Redesigning a nanobody against a nucleotidyl transferase domain protein

The target is a polymerase nucleotidyl transferase domain-containing protein from Desulfovibrionaceae.

Target sequence: MTATTQTKHPPAGLEALATQIRPVLERYGVVSASVFGSLARGEERPESDVDLLVEFDANATLLTLAGLEAELCRELGREVDVVTPRGLKKMIRPQVMAEQVRIYG

Starting nanobody, numbered sequentially along the chain: EVKLVESGGGLVQPGGSLRLSCAASGSDFILRKMGWYRQTPGKQRDLVADIGSHGIAKYGDSVKGRFTISRDNTKNTVYLQMNSLKPEDTAVYYCYGKELLGPPYWGQGTQVTVSS

Predicted structure:
């Protein structure tokens, strides 16, 4: 349940975020999701952009990704960027993989 | 390769308005974020406003309610409508643009002078 023994703790705002978007992630066939960027580093403000690294099930298309982004932006009132591991640019991949924090899956 | 070109600066009386534009060229992709910083002599650049590709804007405290940022993703262009200008708004205004992660691209800057 709420873990008090985490080796790597998400900020409290991160757990609220995860709870709020979970139904949307489930509806879009998301297998796993992590935050990266300012949210993962604990540098965010309430209005900060949300950067998500997402793995989809086998049914996903580019329309699935675009639809997820649009719905999350509407749900959160914040800019949301959704990327997949294959969609990460090579130069940012090491930083994203090192800093990501799993929030779903 | 990405180049930002500002326009619209100038001299205006207090209470007046200006509209700044900034077009990005050299990118085949929509920039994730575009916006404006300003700088007065001897001070650091301060955020004026920015806007993401989904249209969500943020403003610095000193300009809220007076400035409006917008963007046209089909032209990779950002606009700043500046109303109710004050002498304190006098600065060089720098357009910036940003891809997902990485350093921002900066324009050359355009002077805005608010003087009676």
């Amino acid at each position: 349940m709420t873990a008090t023994t985490q080796t790597k703790h998400p900020p409290a705002g991160l757990e609220a975020l995860a709870t709020q978007i979970r139904p949307v992630l489930e509806r879009y066939g998301v297998v796993s999701a992590s935050v990266f960027g300012s949210l993962a580093r604990g540098e965010e403000r309430p209005e900060s952009d949300v950067d998500l690294l997402v793995e989809f099930d086998a049914n996903a298309t580019l329309l699935t990704l675009a639809g997820l982004e649009a719905e999350l932006c509407r749900e959160l009132g914040r800019e949301v960027d959704v990327v997949t591991p294959r969609g990460l640019k090579k130069m940012i991949r090491p930083q994203v993989m090192a800093e990501q924090v799993r929030i779903y899956g | 390769e990405v180049k930002l070109v500002e326009s619209g600066g100038g001299l205006v009386q207090p209470g007046g308005s200006l509209r700044l534009s900034c077009a990005a060229s050299g990118s085949d992709f929509i920039l994730r974020k575009m916006g404006w910083y300003r700088q007065t002599p001897g001070k650091q650049r301060d955020l004026v406003a920015d806007i993401g590709s989904h249209g969500i804007a943020k403003y610095g405290d000193s300009v809220k309610g007076r400035f409006t940022i917008s963007r046209d993703n089909t032209k990779n262009t950002v606009y700043l409508q500046m109303n109710s200008l004050k002498p304190e708004d006098t600065a060089v205004y720098y357009c910036y643009g940003k891809e997902l992660l990485g350093p921002p691209y900066w324009g050359q800057g355009t002077q805005v002078t608010v003087s009676s």

All structures and changes in binding described here are predicted, not measured.

The first candidate changes the nanobody's phenylalanine 29 to aspartate, serine 53 to arginine and isoleucine 56 to phenylalanine. Phe29 in CDR1 has no steady partner; in CDR2, Ser53 grazes target Glu79 and Ile56 lies against target Gly77, Arg78 and Glu79. The modelled interface improves, and this becomes the reference. Arg53 forms salt bridges with target Glu69 and Asp81, while Phe56 also reaches target Cys73. Complementary charge and broader packing probably help.

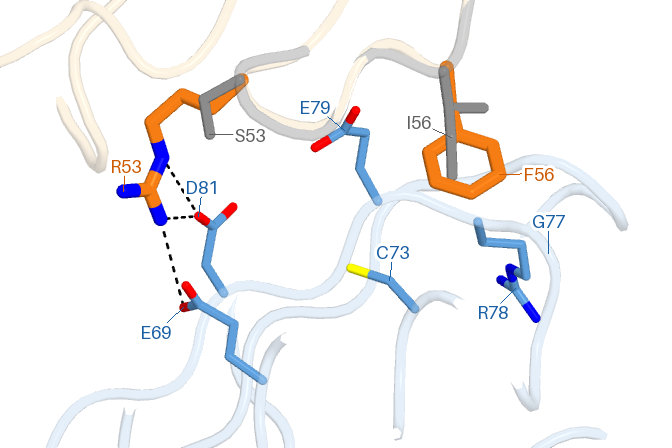
Isoleucine 56 to phenylalanine and serine 53 to arginine, old side chains gray and new ones orange, with target residues including Glu69, Cys73 and Asp81 in blue. Dashes in these pictures mark polar contacts in a single prediction; a bond that most other predictions lack is treated as absent in the text.

Next come arginine 32 to glutamate, glycine 55 to aspartate and, in CDR3, leucine 100 to histidine. Arg32 pairs with target Asp49, Asp51 and Asp81, Gly55 makes a backbone hydrogen bond to target Glu79, and Leu100 touches target Phe36 and Ile92. The combination is computed to be strongly unfavorable. No reliable binding mode emerges, plausibly because the new carboxylates face an acidic surface.

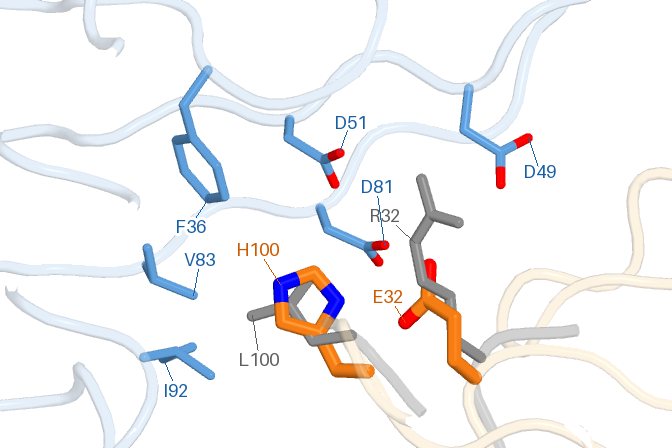
Arginine 32 to glutamate and leucine 100 to histidine, with target Phe36, Asp49, Asp51 and Asp81.

Histidine 54 to aspartate is paired with phenylalanine 56 to tyrosine. His54 hydrogen-bonds to target Glu69 and Glu79, and both rings touch target Cys73. The modelled interface deteriorates sharply. The nanobody cannot be placed with confidence, and repulsion of Asp54 by those glutamates is a likely contributor.

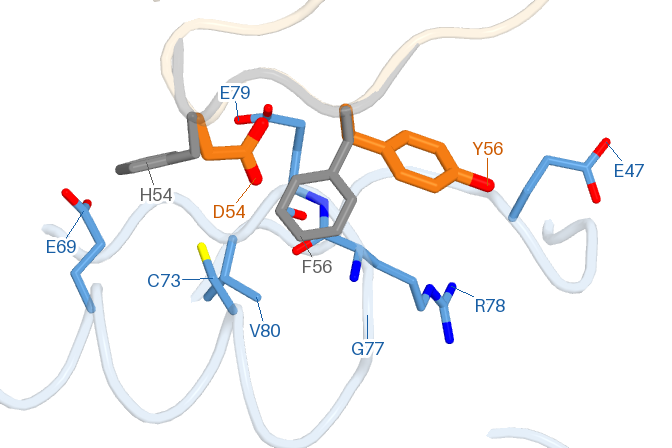
Histidine 54 to aspartate and phenylalanine 56 to tyrosine, overlaid on the reference pose, with target Glu69, Cys73 and Glu79.

Arginine 32 to tyrosine, glycine 55 to phenylalanine and phenylalanine 56 to tryptophan alter the partner of the target's aspartate cluster and two neighbors of its Glu79. This is computed to be unfavorable. Positions 55 and 56 keep their contacts, but Tyr32 merely rests against target Asp81, so uncompensated loss of salt bridges may matter.

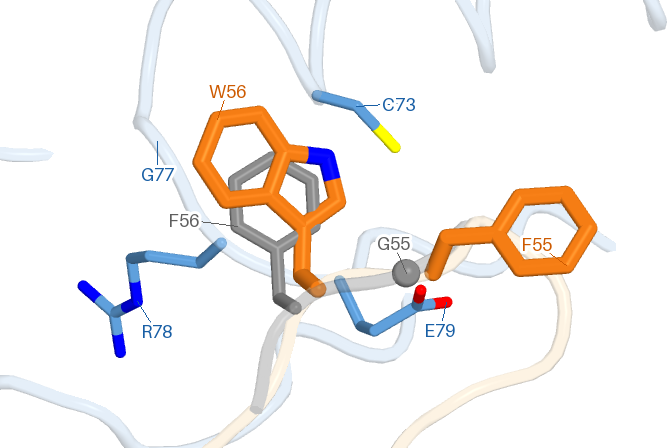
Phenylalanine 56 to tryptophan and glycine 55 to phenylalanine, with target Cys73 and Gly77 through Glu79.

Another candidate takes arginine 53 to glutamate, glycine 55 to arginine and leucine 100 to tyrosine. Arg53 bridges target Glu69 and Asp81, Gly55 bonds to target Glu79, and Leu100 meets target Phe36 and Ile92. The modelled interface deteriorates greatly, leaving no dependable pose. Charge reversal at 53 is a natural suspect, though not isolated.

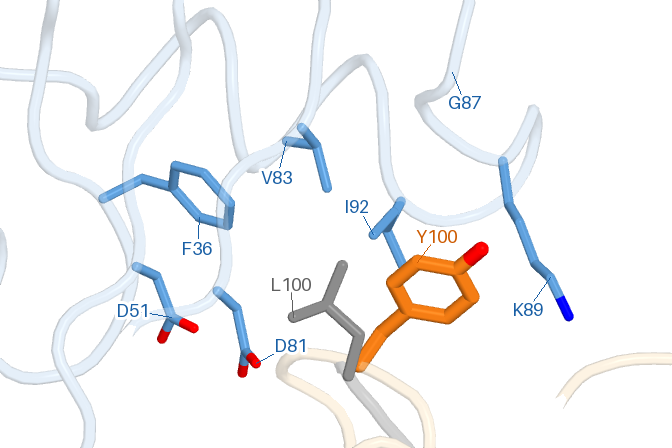
Leucine 100 to tyrosine, with target Phe36, Asp81 and Ile92.

Lysine 33 to threonine and phenylalanine 56 to leucine involve, respectively, a salt bridge to target Asp49 and packing around target Gly77. The pair is computed to be unfavorable. Thr33 only brushes the aspartate and Leu56 no longer reaches the glycine; either loss could be responsible.

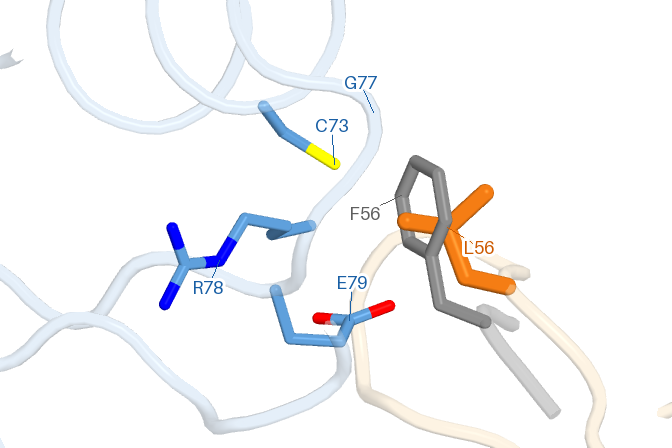
Phenylalanine 56 to leucine, with target Cys73 and Gly77 through Glu79.

Phenylalanine 56 to serine comes with leucine 100 to phenylalanine and leucine 101 to tyrosine. Phe56 covers target Cys73 and Gly77 through Glu79, and both leucines touch target Ile92. The modelled interface deteriorates severely, with no trustworthy placement. Lost CDR2 packing or crowding in CDR3 might explain it.

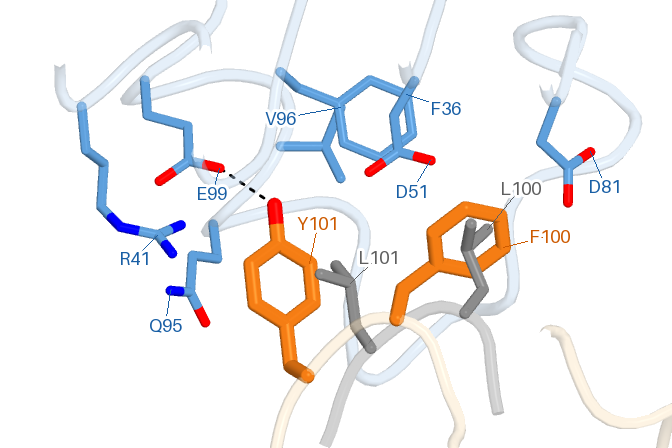
Leucine 101 to tyrosine and leucine 100 to phenylalanine, with target Phe36, Gln95 and Val96.

Arginine 53 to isoleucine and lysine 58 to tyrosine replace the partner of target Glu69 and Asp81 and a hydrogen-bond donor to the backbone of target Glu47. Predicted binding is essentially unchanged. Ile53 keeps the backbone bond to target Glu79, and Tyr58 lies against target Glu47. The nanobody's Arg32 picks up target Glu69, perhaps compensating for the missing arginine.

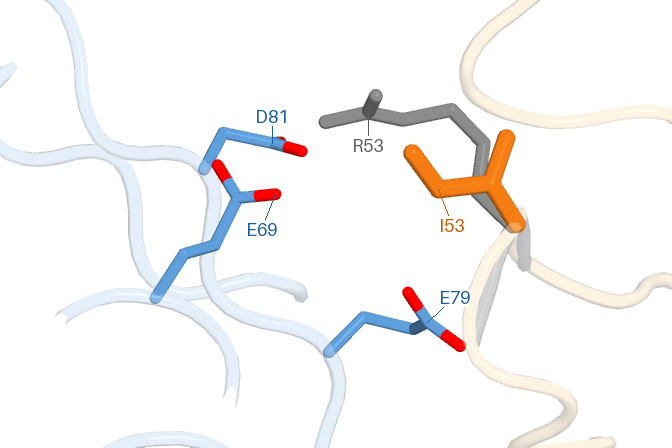
Arginine 53 to isoleucine, with target Glu69, Glu79 and Asp81.

In CDR3, leucine 100 to valine and leucine 101 to phenylalanine redistribute bulk over target Phe36 and Ile92. The modelled interface is about as good as before, and the reference stays. Phe101 spreads across target Phe36, Ile92, Gln95 and Val96 while Val100 nearly loses touch, so gain and loss may cancel.

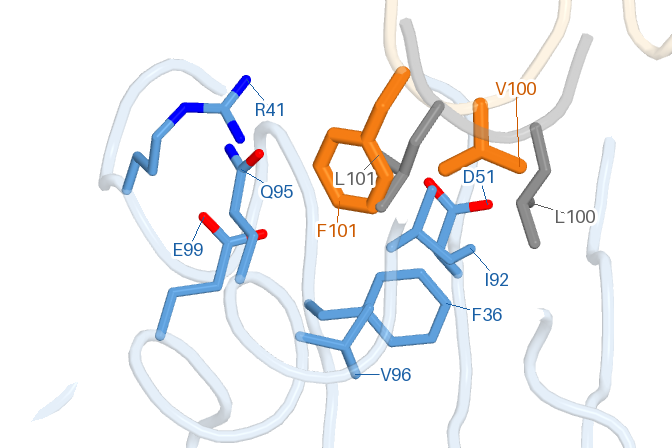
Leucine 101 to phenylalanine and leucine 100 to valine, with target Phe36, Ile92, Gln95 and Val96.

Arginine 32 to histidine is combined with glycine 102 to arginine. Arg32 engages the target's aspartate cluster, whereas Gly102 has no steady contact. The result is computed to be favorable and becomes the reference. His32 packs against target Asp81 and hydrogen-bonds to it, while Arg102 lies on target Met91 and Ile92, presumably through its aliphatic stem. These contacts may outweigh the surrendered salt bridges.

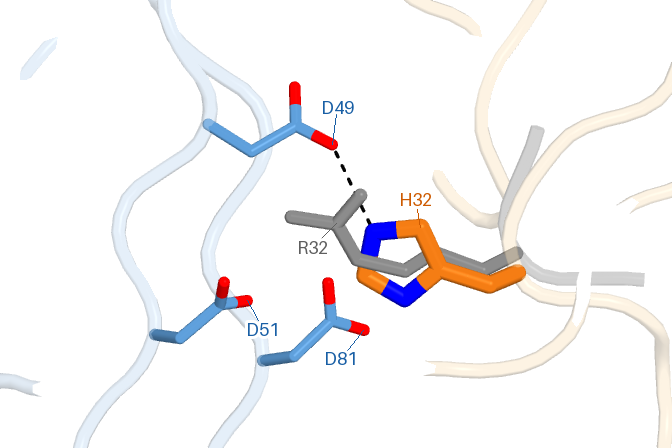
Arginine 32 to histidine, with target Asp49, Asp51 and Asp81.

Phenylalanine 56 to leucine and lysine 58 to tyrosine now appear together. Phe56 spans target Cys73 and Gly77 through Glu79; Lys58 here only skims target Glu47. The modelled interface deteriorates. Tyr58 settles against that glutamate, but Leu56 loses target Cys73 and Gly77, probably the greater effect.

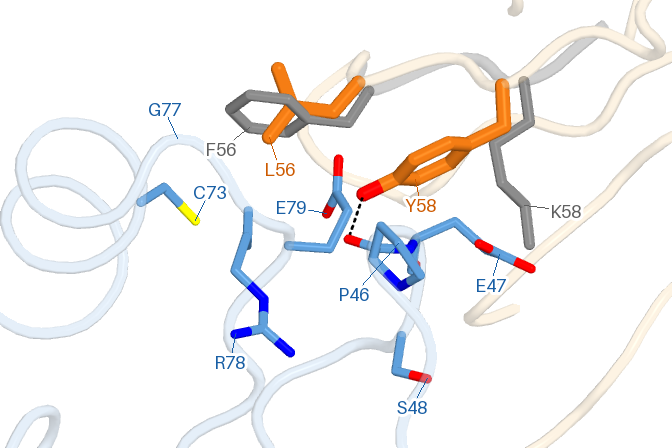
Phenylalanine 56 to leucine and lysine 58 to tyrosine, with target Glu47, Cys73 and Gly77.

Glycine 52 to leucine and glycine 55 to asparagine add side chains beside target Glu79, which Gly52 grazes and Gly55 holds by a backbone hydrogen bond. This is computed to be highly unfavorable, and no convincing pose results. The loop may need glycine's small size or backbone freedom.

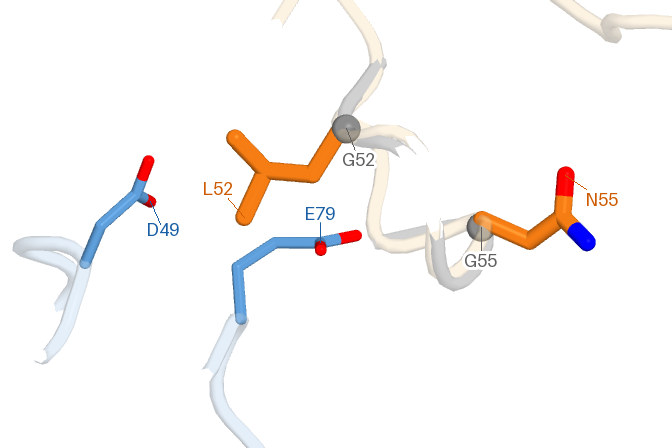
Glycine 52 to leucine and glycine 55 to asparagine, overlaid on the reference pose, with target Asp49 and Glu79.

Arginine 53 to serine and phenylalanine 56 to isoleucine restore starting residues at positions touching target Glu69, Asp81 and Cys73. The modelled interface deteriorates markedly. Their salt bridges and cysteine contact vanish, suggesting that this pair mattered in the first candidate.

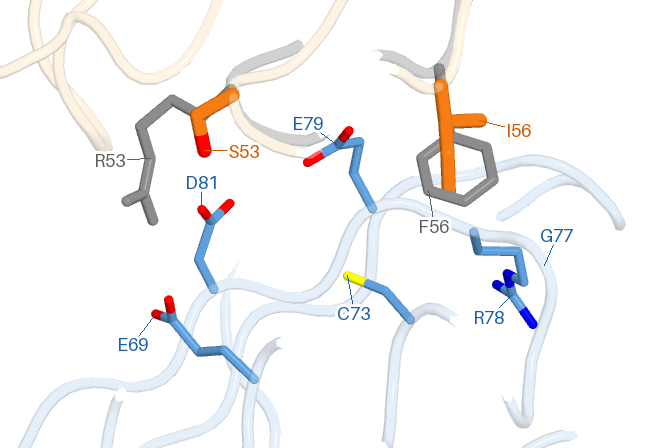
Phenylalanine 56 to isoleucine and arginine 53 to serine, with target Glu69, Cys73 and Asp81.

Leucine 101 to tryptophan accompanies arginine 102 to valine. Leu101 contacts target Phe36 and Ile92, and Arg102 target Met91 and Ile92. These replacements are computed to be very unfavorable. Trp101 additionally reaches target Asp51 and Val83, but Val102 hardly touches the methionine and Leu100 loses target Phe36. The indole may gain contacts at its neighbor's expense.

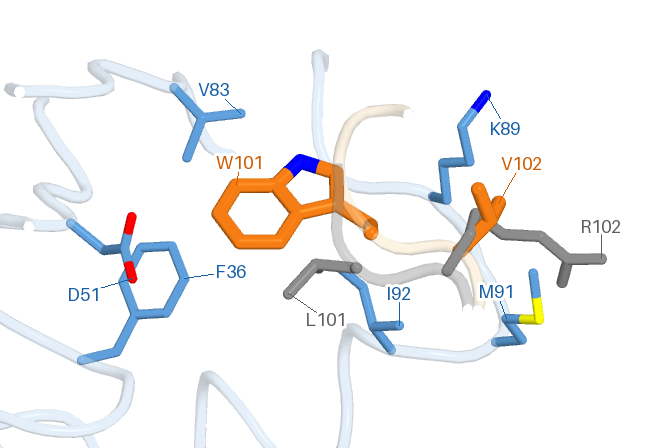
Leucine 101 to tryptophan and arginine 102 to valine, the old binder overlaid on the new pose, with target Phe36, Met91 and Ile92.

With arginine 53 to threonine and arginine 102 to aspartate, the contacts concerned are salt bridges to target Glu69 and Asp81 and packing against target Met91 and Ile92. The modelled interface deteriorates steeply. Thr53 retains only its backbone bond, and Asp102 scarcely reaches the target. Lost contacts and a more negative binder probably both count.

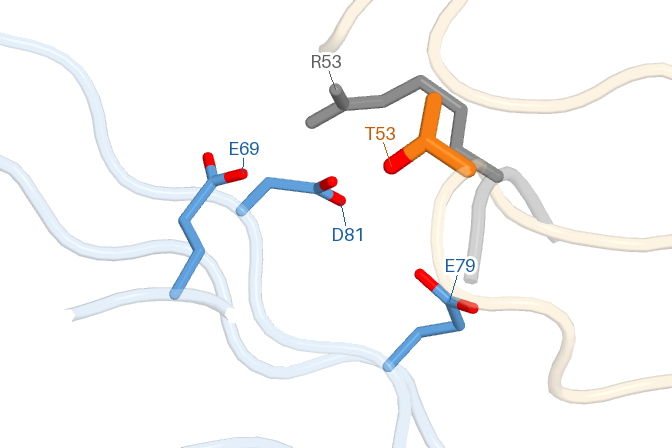
Arginine 53 to threonine, with target Glu69, Glu79 and Asp81.

Glycine 55 to valine and phenylalanine 56 to isoleucine introduce branched side chains at residues with backbone bonds to target Glu79. The candidate is computed to be unfavorable. Those bonds survive and Lys58 gains a salt bridge to target Asp49, but Ile56 misses target Cys73 and Gly77, which may cost more.

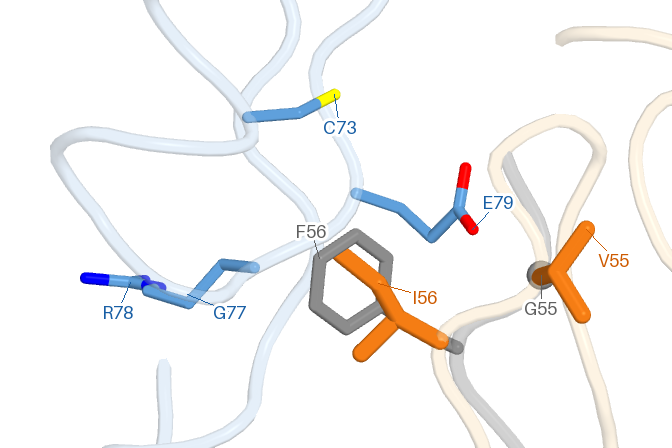
Phenylalanine 56 to isoleucine and glycine 55 to valine, with target Cys73 and Gly77 through Glu79.

Lysine 33 to arginine is tried with glutamate 99 to tyrosine. Lys33 pairs with target Asp49, and the nanobody's Glu99 lightly touches target Lys89. The modelled interface improves, giving a new reference. Arg33 keeps the salt bridge and adds packing against the aspartate, while Tyr99 has no steady partner. Either that packing or the removal of a negative charge could help.

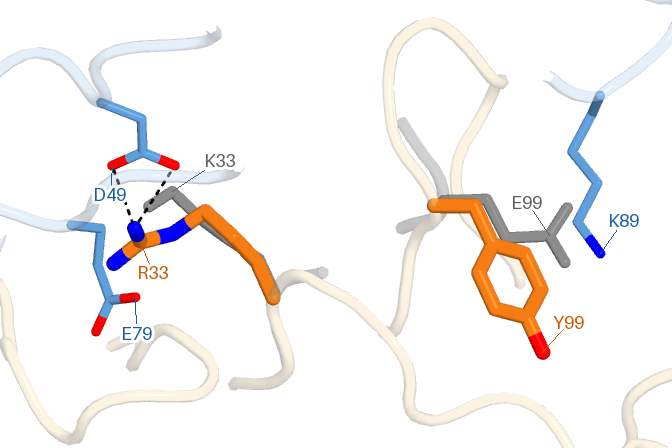
Lysine 33 to arginine and glutamate 99 to tyrosine, with target Asp49, Glu79 and Lys89.

Histidine 54 to arginine and phenylalanine 56 to glycine replace both rings lying against target Cys73 and Glu79. This is computed to be strongly unfavorable, with no credible docking. Glycine offers no side chain to pack, and arginine may fit poorly despite its complementary charge.

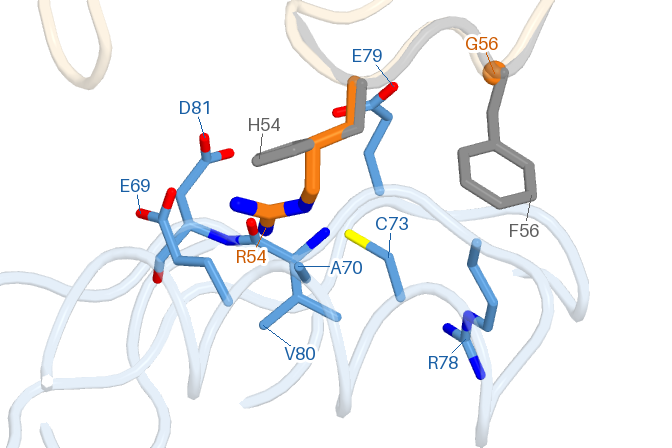
Histidine 54 to arginine and phenylalanine 56 to glycine, overlaid on the reference pose, with target Glu69, Cys73 and Glu79.

Histidine 54 to asparagine joins leucine 101 to serine. His54 bonds to target Glu69 and Glu79, and Leu101 covers target Phe36, Ile92 and Gln95. The modelled interface deteriorates. Asn54 preserves histidine's contacts and adds a bond to the backbone of target Val80. However, Ser101 makes little contact and Arg53 loses its bridge to target Asp81, which are likelier causes.

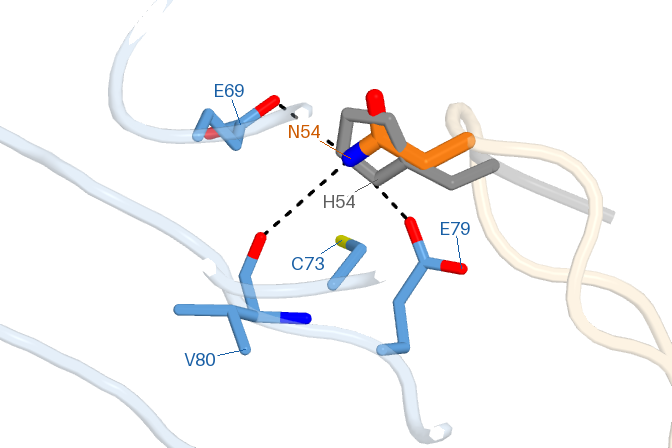
Histidine 54 to asparagine, with target Glu69, Cys73, Glu79 and Val80.

The best design therefore carries Asp29, His32, Arg33, Arg53, Phe56, Tyr99 and Arg102. Its predicted binding is far better than that of the starting nanobody, with moderate confidence in the modelled interface.

Final sequence: EVKLVESGGGLVQPGGSLRLSCAASGSDDILHRMGWYRQTPGKQRDLVADIGRHGFAKYGDSVKGRFTISRDNTKNTVYLQMNSLKPEDTAVYYCYGKYLLRPPYWGQGTQVTVSS

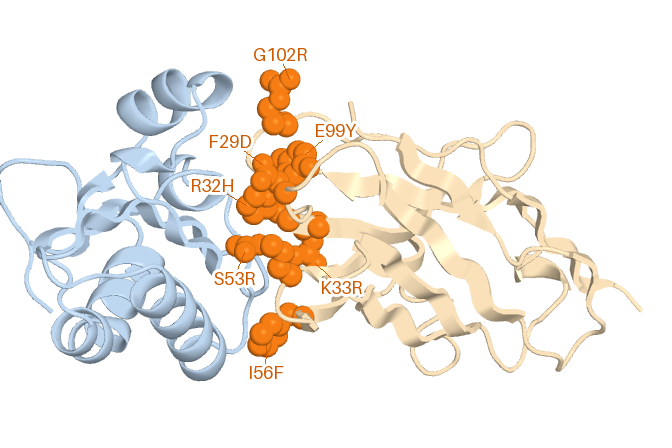
The final complex, target pale blue and nanobody pale orange, with side chains that differ from the start as orange spheres.

The predictions favor a binder that meets this target's acidic surface with well-placed cations and hydrogen-bond donors: Arg33 at target Asp49, Arg53 at target Glu69 and Asp81, and His54 at target Glu69 and Glu79. Histidine can serve at 32, and Asp29 finds a basic partner in target Lys89. CDR2 positions 53 to 56 hold target Glu79 through backbone hydrogen bonds, doing best with glycines at 52 and 55 and phenylalanine at 56. In CDR3, leucines at 100 and 101 and the long Arg102 cover the target's hydrophobic Phe36, Met91 and Ile92.

The predictions disfavor carboxylates facing the acidic patch, side chains added to those glycines, and smaller residues at 56, 101 or 102. Because every candidate combines replacements, each single-position preference remains an inference.